# Binding a loop and strand surface on UPF0225 protein HMPREF0975_02216

This site on the bacterial UPF0225 protein HMPREF0975_02216 poses a problem of mixed chemistry. Aromatic side chains lie beside a proline-rich loop and strands carrying acidic residues, so a binder has to cover nonpolar surface without leaving buried polar groups short of hydrogen-bond partners.

Target sequence: MASRQAGRWEQSGSPVRAAGVRGTDPCPCGTGRAYAQCCEPFHDGAPAPTAEALMRSRYTAFVVGDEDYLFRTWHPRTRPEGPYCHPGTQWTGLSVDETVDGGVQDETGVVEFTASYRTGDGRGAVVADTLHERSRFTRRAGRWLYLDAVE

Starting design, a helical minibinder of 90 residues: GLSYEERLAVRFATLMVKVLRGEKLSPYDKFELVQFYREMSPEDAVRMYLRLAREGRLSGPPLSREELEAGARAARKAIEELLREAARRR

In silico complex, binder last:
Amino acid sequence: MASRQAGRWEQSGSPVRAAGVRGTDPCPCGTGRAYAQCCEPFHDGAPAPTAEALMRSRYTAFVVGDEDYLFRTWHPRTRPEGPYCHPGTQWTGLSVDETVDGGVQDETGVVEFTASYRTGDGRGAVVADTLHERSRFTRRAGRWLYLDAVE
Amino acid sequence: GLSYEERLAVRFATLMVKVLRGEKLSPYDKFELVQFYREMSPEDAVRMYLRLAREGRLSGPPLSREELEAGARAARKAIEELLREAARRR
């Protein structure tokens, strides 16, 4: 299986960089800021200040295929083994629907979001759909982590 | 370590058994189940998982062949239902 897209790993043994999103491109998470002024600093190691910022940065990590970021920001108690990114999925948008706590001074938070995507239907057509989740986040040693879905 | 395909097979097999056991699936679990199916057949995932188990390359005790085969059947059924639900939403 050969990789060739944002979010895909190529089979040659070298990870493809997060191709398809440059620092000057609009951030995929939908804030209206460039990637370099939005999620890229978090991908580069800066701590996300809120649960929402973490959630947006994780969405962008799914878009760009940053498996390491997803691993590092997943709470160890709930984290599955990788891979987390799916080459057949193109993420096409994010709406943050609600937040409960998760602010700069909080230790827990909930972010409800809807992510849109396109994927194959198994018959050669492309379909669009959405993923909706209420996600719990917790701060551990000063860093926000994704915990799991509510309910 | 494990290659991309090997990791994908382990993830898919684990999720298939979660379905078999009737564990609650998060929205992301449901999404992933469908995506795994589009990347690899359940049967191929089981074969690769069992090969890795025989080679001693899995963490912890491996899932049994019986669970994996039953899980593959359960996952196909769940995936068909998820796809039907998605089609109704469109």

All structures and binding outcomes here are computed predictions, not measurements.

At the start, binder helix 2 supplies most of the interface through P27, Y28, F31, E32, Q35, F36 and R38. Helix 1 sets Y4 and R11 against the target loop running from P80 to P87, and helix 4 offers R89 for a salt bridge with target D129. Each trial makes one substitution in the reference, meaning the best binder design so far, and is compared with it.

## Trial 1: A86L

The prediction places A86L level with the reference. Binder A86, in helix 4, only grazes target D129, and leucine does the same. A larger hydrocarbon probably has little to offer a carboxylate, and alanine stays.

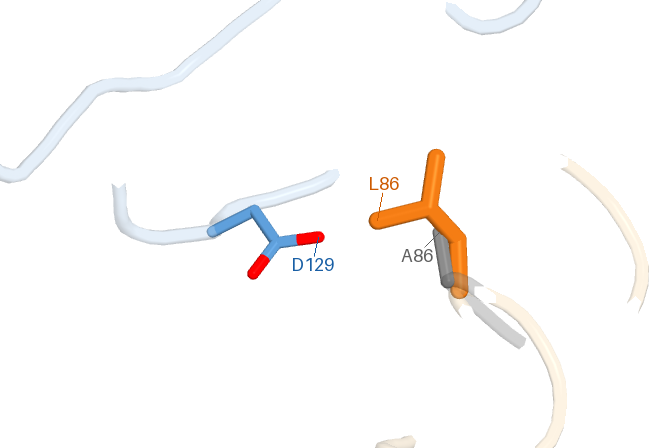
Binder substitution A86L beside target D129, with the old side chain in gray, the new one in orange and the target residue in blue. Each close-up shows one of several predicted models, with close polar atoms joined by dashes; the text counts only contacts that most of the models share.

## Trial 2: A86K

A86K makes no appreciable difference to predicted complex formation. Lysine turns alanine's marginal contact with target D129 into a salt bridge. Binder R89 already pairs with that aspartate, and a second charge may barely repay the cost of shedding water and ordering a flexible chain. The reference is unchanged.

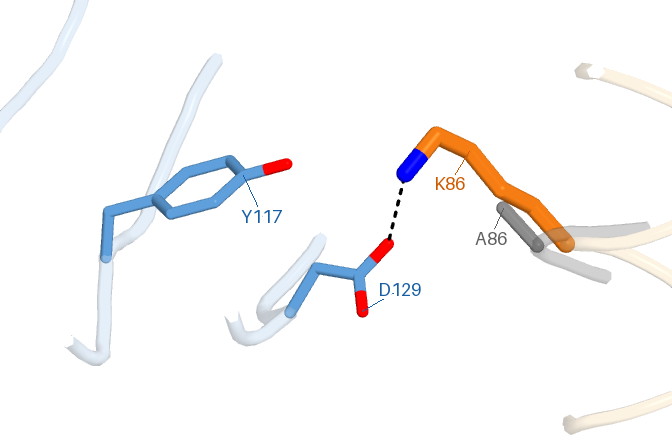
Binder substitution A86K with target Y117 and D129.

## Trial 3: Y28F

The computed verdict on Y28F is improved binding. In binder helix 2, tyrosine rests against target F62 and hydrogen-bonds to the backbone of target Y84. Phenylalanine gives up that bond and contacts both F62 and W74 of the target, suggesting that this aromatic patch suits a ring without a hydroxyl. Nearby, binder P27 replaces binder K24 in packing against target E151. Y28F is carried forward.

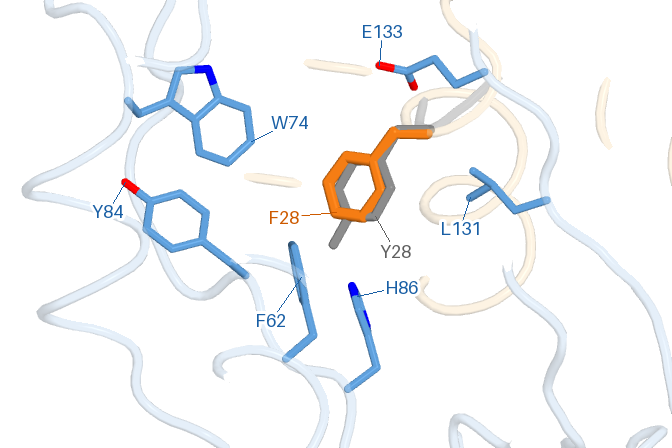
Binder substitution Y28F among target F62, W74 and Y84.

## Trial 4: R11V

The model estimates that R11V diminishes binding. From binder helix 1, arginine lies along target P80 and G82 and hydrogen-bonds to the backbone of target E81 and P83. Valine touches only E81, and a new contact between binder Y4 and target P87 does not compensate. Valine is probably too short to cover this loop, and its side chain cannot donate hydrogen bonds. Arginine stays.

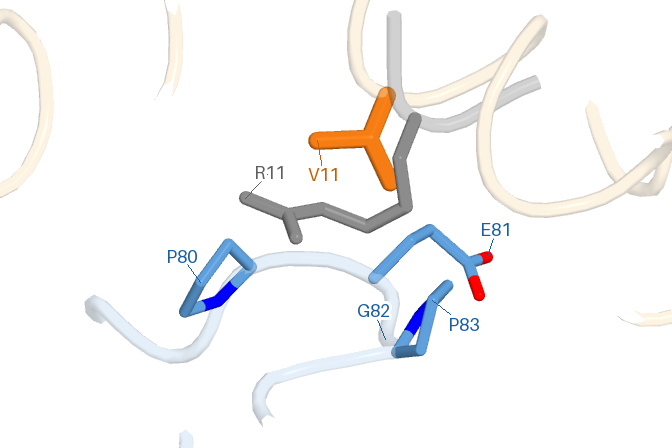
Binder substitution R11V beside target P80, E81, G82 and P83.

## Trial 5: Q35M

For the Q35M variant, predicted affinity holds steady. Glutamine in binder helix 2 leans on target H86 and hydrogen-bonds to target T89 and T119. Methionine keeps the H86 contact and trades the bonds for packing against T119, while binder R7 settles against target P83. Nonpolar contact appears to offset the lost polar bonds, and the reference keeps glutamine.

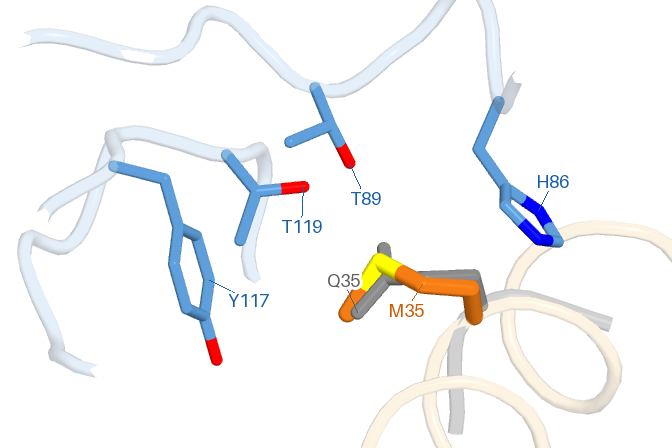
Binder substitution Q35M with target H86, T89, Y117 and T119.

## Trial 6: L8W

The L8W variant is expected to bind about as well as the reference. Leucine in binder helix 1 scarcely reaches target P83, whereas tryptophan covers target P83, H86 and P87. Binder Y4 also gains a hydrogen bond to the backbone of target C85.

Helix 2 loses ground, however: binder F31 leaves target L131, and binder Q35 and R38 lose their bonds to target T89 and the G120 backbone, respectively. These changes may cancel, and the substitution is not kept.

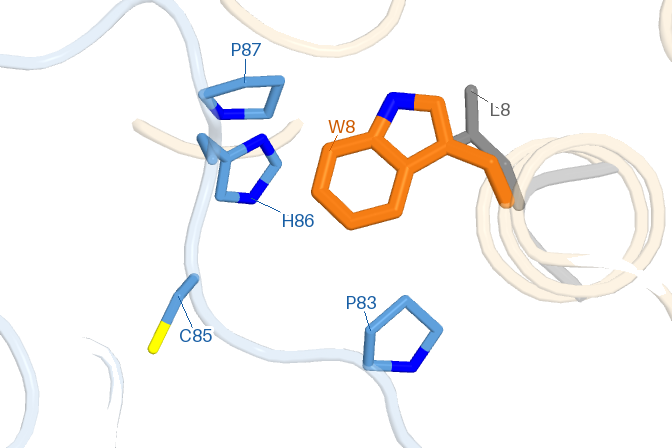
Binder substitution L8W with target P83, C85, H86 and P87.

## Trial 7: R7M

Modelling ranks R7M alongside the reference. Arginine in binder helix 1 brushes target G82 and P83, and methionine sits more firmly on P83. That gain is perhaps balanced by binder R11 losing contact with target P80 and binder Q35 losing its bond to target T89. Arginine is retained.

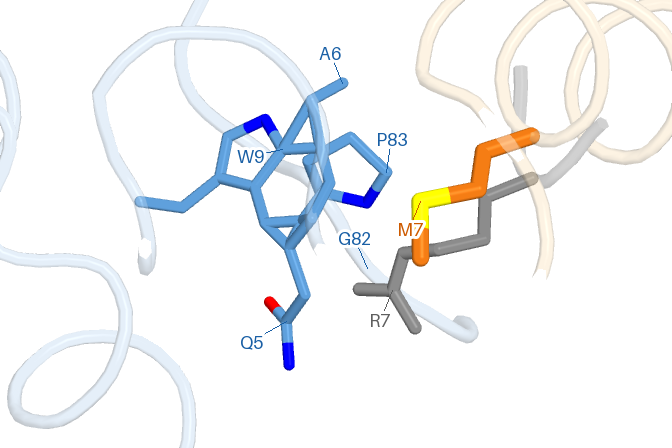
Binder substitution R7M near target W9, G82 and P83.

## Trial 8: P27L

P27L brings a large loss in predicted complex formation. Proline, early in binder helix 2, fits against target L131, H132, E133 and E151. Leucine keeps only H132 and E151, and the neighbouring binder F28 loses target W74. The compact proline ring probably both matches the strand surface and shapes the start of the helix that presents F28. Proline stays.

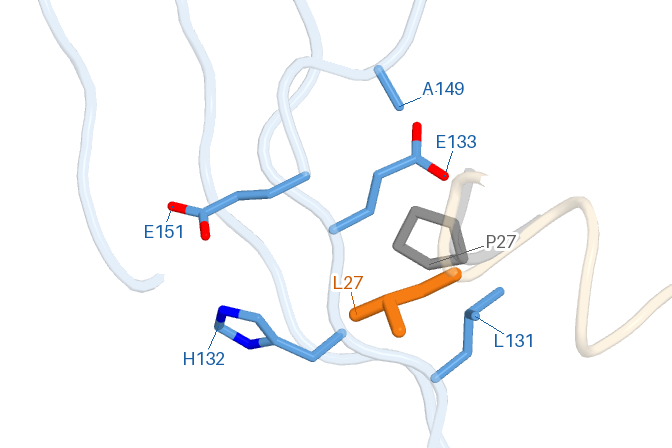
Binder substitution P27L against target L131, H132, E133 and E151.

## Trial 9: E39N

For E39N, the computed result is unchanged binding. Glutamate in binder helix 2 has only glancing contact with target H86 and P87, and the shorter, neutral asparagine has no persistent partner. Binder R7 gains packing against target P83. There seems to be little to lose at position 39 in this reference, which stands.

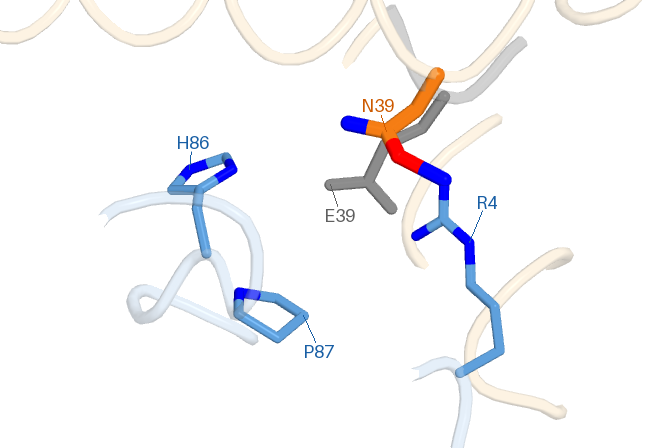
Binder substitution E39N near target H86 and P87.

## Trial 10: E32Q

E32Q is predicted to boost binding. Glutamate in binder helix 2 both contacts and hydrogen-bonds to target H86. Glutamine preserves these interactions and adds a bond to the backbone of target P83. This plausibly explains the gain, since an amide can donate a hydrogen bond to a backbone carbonyl and a carboxylate cannot.

The surroundings also adjust. Binder Y4, R7 and F28 gain contacts with target P87, P83 and Y84, respectively, while binder R11 gives up target G82 and its backbone bonds to target E81 and P83. E32Q joins Y28F in the reference.

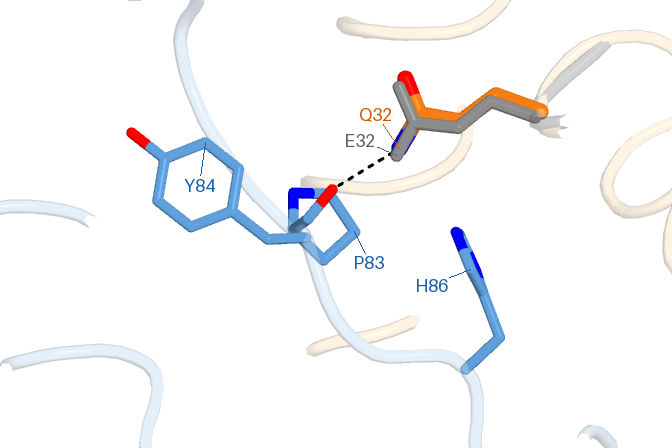
Binder substitution E32Q with target P83, Y84 and H86.

## Trial 11: V10I

With V10I, modelled affinity stays about the same. Valine in binder helix 1 lies just within reach of target E81, and isoleucine makes no lasting target contact despite its extra carbon. The position appears peripheral, and valine remains.

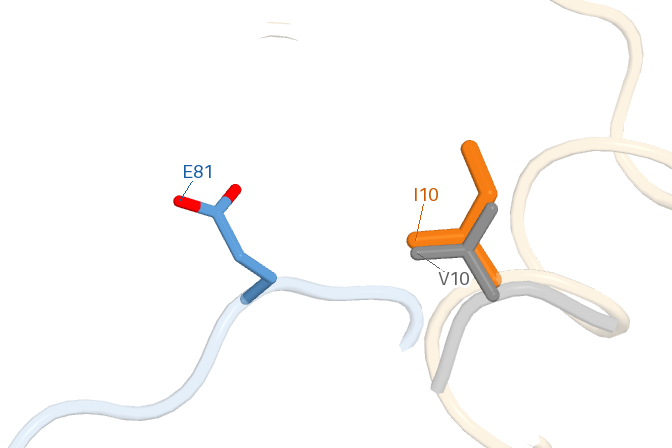
Binder substitution V10I near target E81.

## Trial 12: R7K

The R7K variant is predicted to bind much as the reference does. Binder R7 now rests on target P83, and lysine reproduces that contact with no changes elsewhere. The shared aliphatic stem probably provides the packing, making the guanidinium group dispensable. The reference keeps arginine.

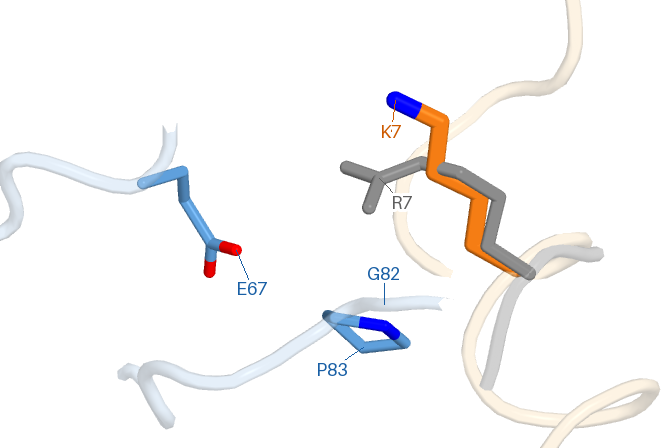
Binder substitution R7K with target E67, G82 and P83.

## Trial 13: F28W

The calculation puts F28W on a par with the reference. Tryptophan meets the same target residues as phenylalanine, F62, W74 and Y84, while binder F31 loses target L131. The aromatic patch seems to accommodate the larger ring without offering it a new partner. Phenylalanine is retained.

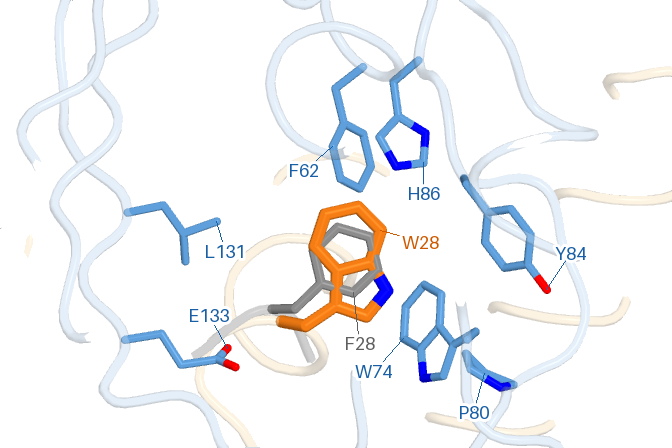
Binder substitution F28W among target F62, W74 and Y84.

## Trial 14: R7P

The predicted consequence of R7P is a loss of binding. Proline contacts target P83 as arginine does, but binder F31 and Q32 both lose their hold on target H86. New hydrogen bonds from binder K24 to the target V150 backbone and from binder E39 to H86 do not make up for it. Lacking a backbone amide hydrogen, proline may distort helix 1 and shift how helix 2 meets the target. It is not kept.

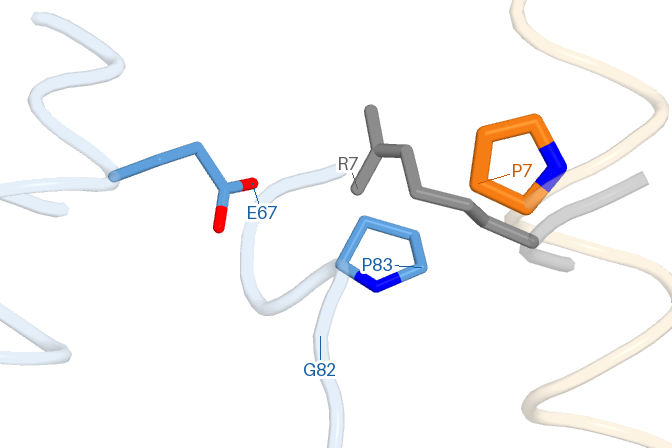
Binder substitution R7P with target E67, G82 and P83.

## Trial 15: R7W

The modelled verdict on R7W is greatly reduced binding. Tryptophan keeps arginine's contact with target P83, adds a bond to its backbone and reaches target W9. Binder E39 also gains a bond to target H86.

However, binder Y4 exchanges target P83 for W9, binder F28 loses target Y84, and binder F31 loses target H86. Because methionine and lysine are tolerated here, the likely cause is the rigid bulk of the indole, which may gain local contacts by displacing the binder. Arginine stays.

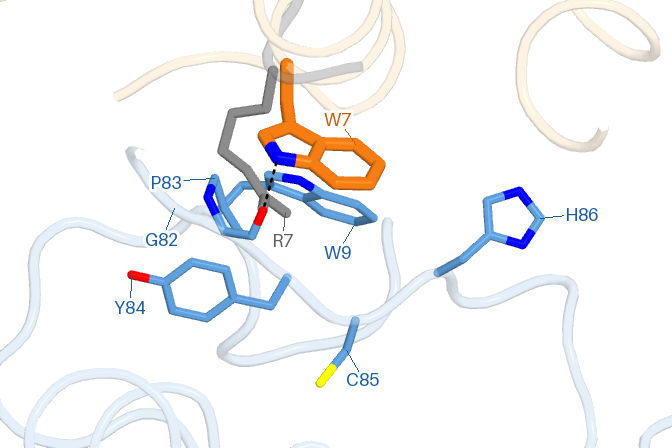
Binder substitution R7W near target W9, P83, Y84 and H86, with the old binder laid onto the new pose.

## Trial 16: L8A

The model estimates that L8A strengthens binding. Neither leucine nor alanine does more than skim target P83, so direct contacts do not explain the result. Elsewhere, binder F36 gains P83 and binder E39 bonds to target H86, while binder F31 and Q32 lose packing against target L131 and H86, respectively.

A small, helix-favoring residue may let the binder settle differently, although the neutral result with tryptophan in an earlier reference argues against a simple size rule. L8A is carried forward.

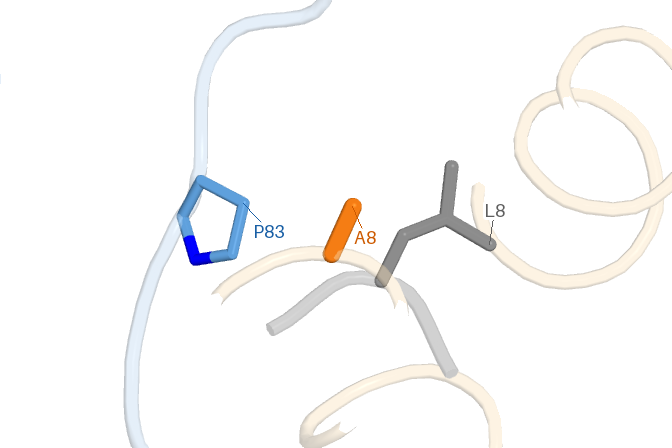
Binder substitution L8A beside target P83.

## Trial 17: R38H

For R38H, computed affinity holds steady. Arginine and histidine, late in binder helix 2, both lie against target D121, and binder Q35 gains packing with target T119. Arginine has no salt bridge to lose here, which may be why a mostly neutral ring serves equally well. The reference is unchanged.

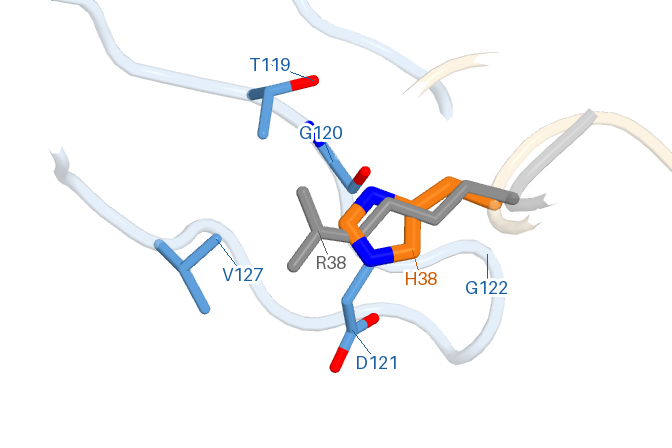
Binder substitution R38H with target T119, G120 and D121.

## The resulting design and the target's preferences

The best design of the series combines L8A, Y28F and E32Q and ranks far above the start in predicted binding, with a confidently modelled interface.

Final sequence: GLSYEERAAVRFATLMVKVLRGEKLSPFDKFQLVQFYREMSPEDAVRMYLRLAREGRLSGPPLSREELEAGARAARKAIEELLREAARRR

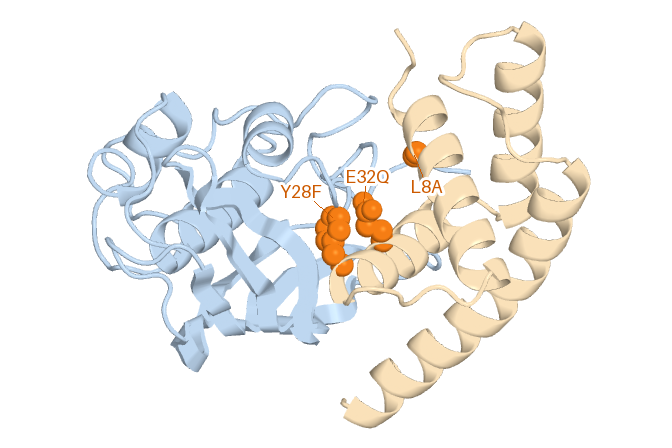
The whole final complex, with the target in pale blue, the binder in pale orange and side chains that differ from the start as orange spheres.

The predictions favor an interface carried by binder helix 2. They prefer proline over leucine at position 27, against the target strands, and a hydroxyl-free aromatic at 28, where phenylalanine or tryptophan meets target F62, W74 and Y84. At 32 they favor a neutral amide that can bond to both target H86 and the P83 backbone. Binder F31 spans target H86, T89, W91 and Y117, and binder F36 covers target P83 and H86, though neither is tested by substitution. Binder Y4 on the loop and the salt bridge from binder R89 to target D129 are likewise untested.

In binder helix 1, the predictions favor alanine at 8, the long arginine over valine at 11, and a flexible chain such as arginine, lysine or methionine at 7, where proline and especially tryptophan are best avoided. The substitutions tried at binder positions 10, 35, 38, 39 and 86 make little predicted difference. Overall, the predictions favor keeping helix 2 seated against the target's aromatic patch and H86 over adding contacts at the rim.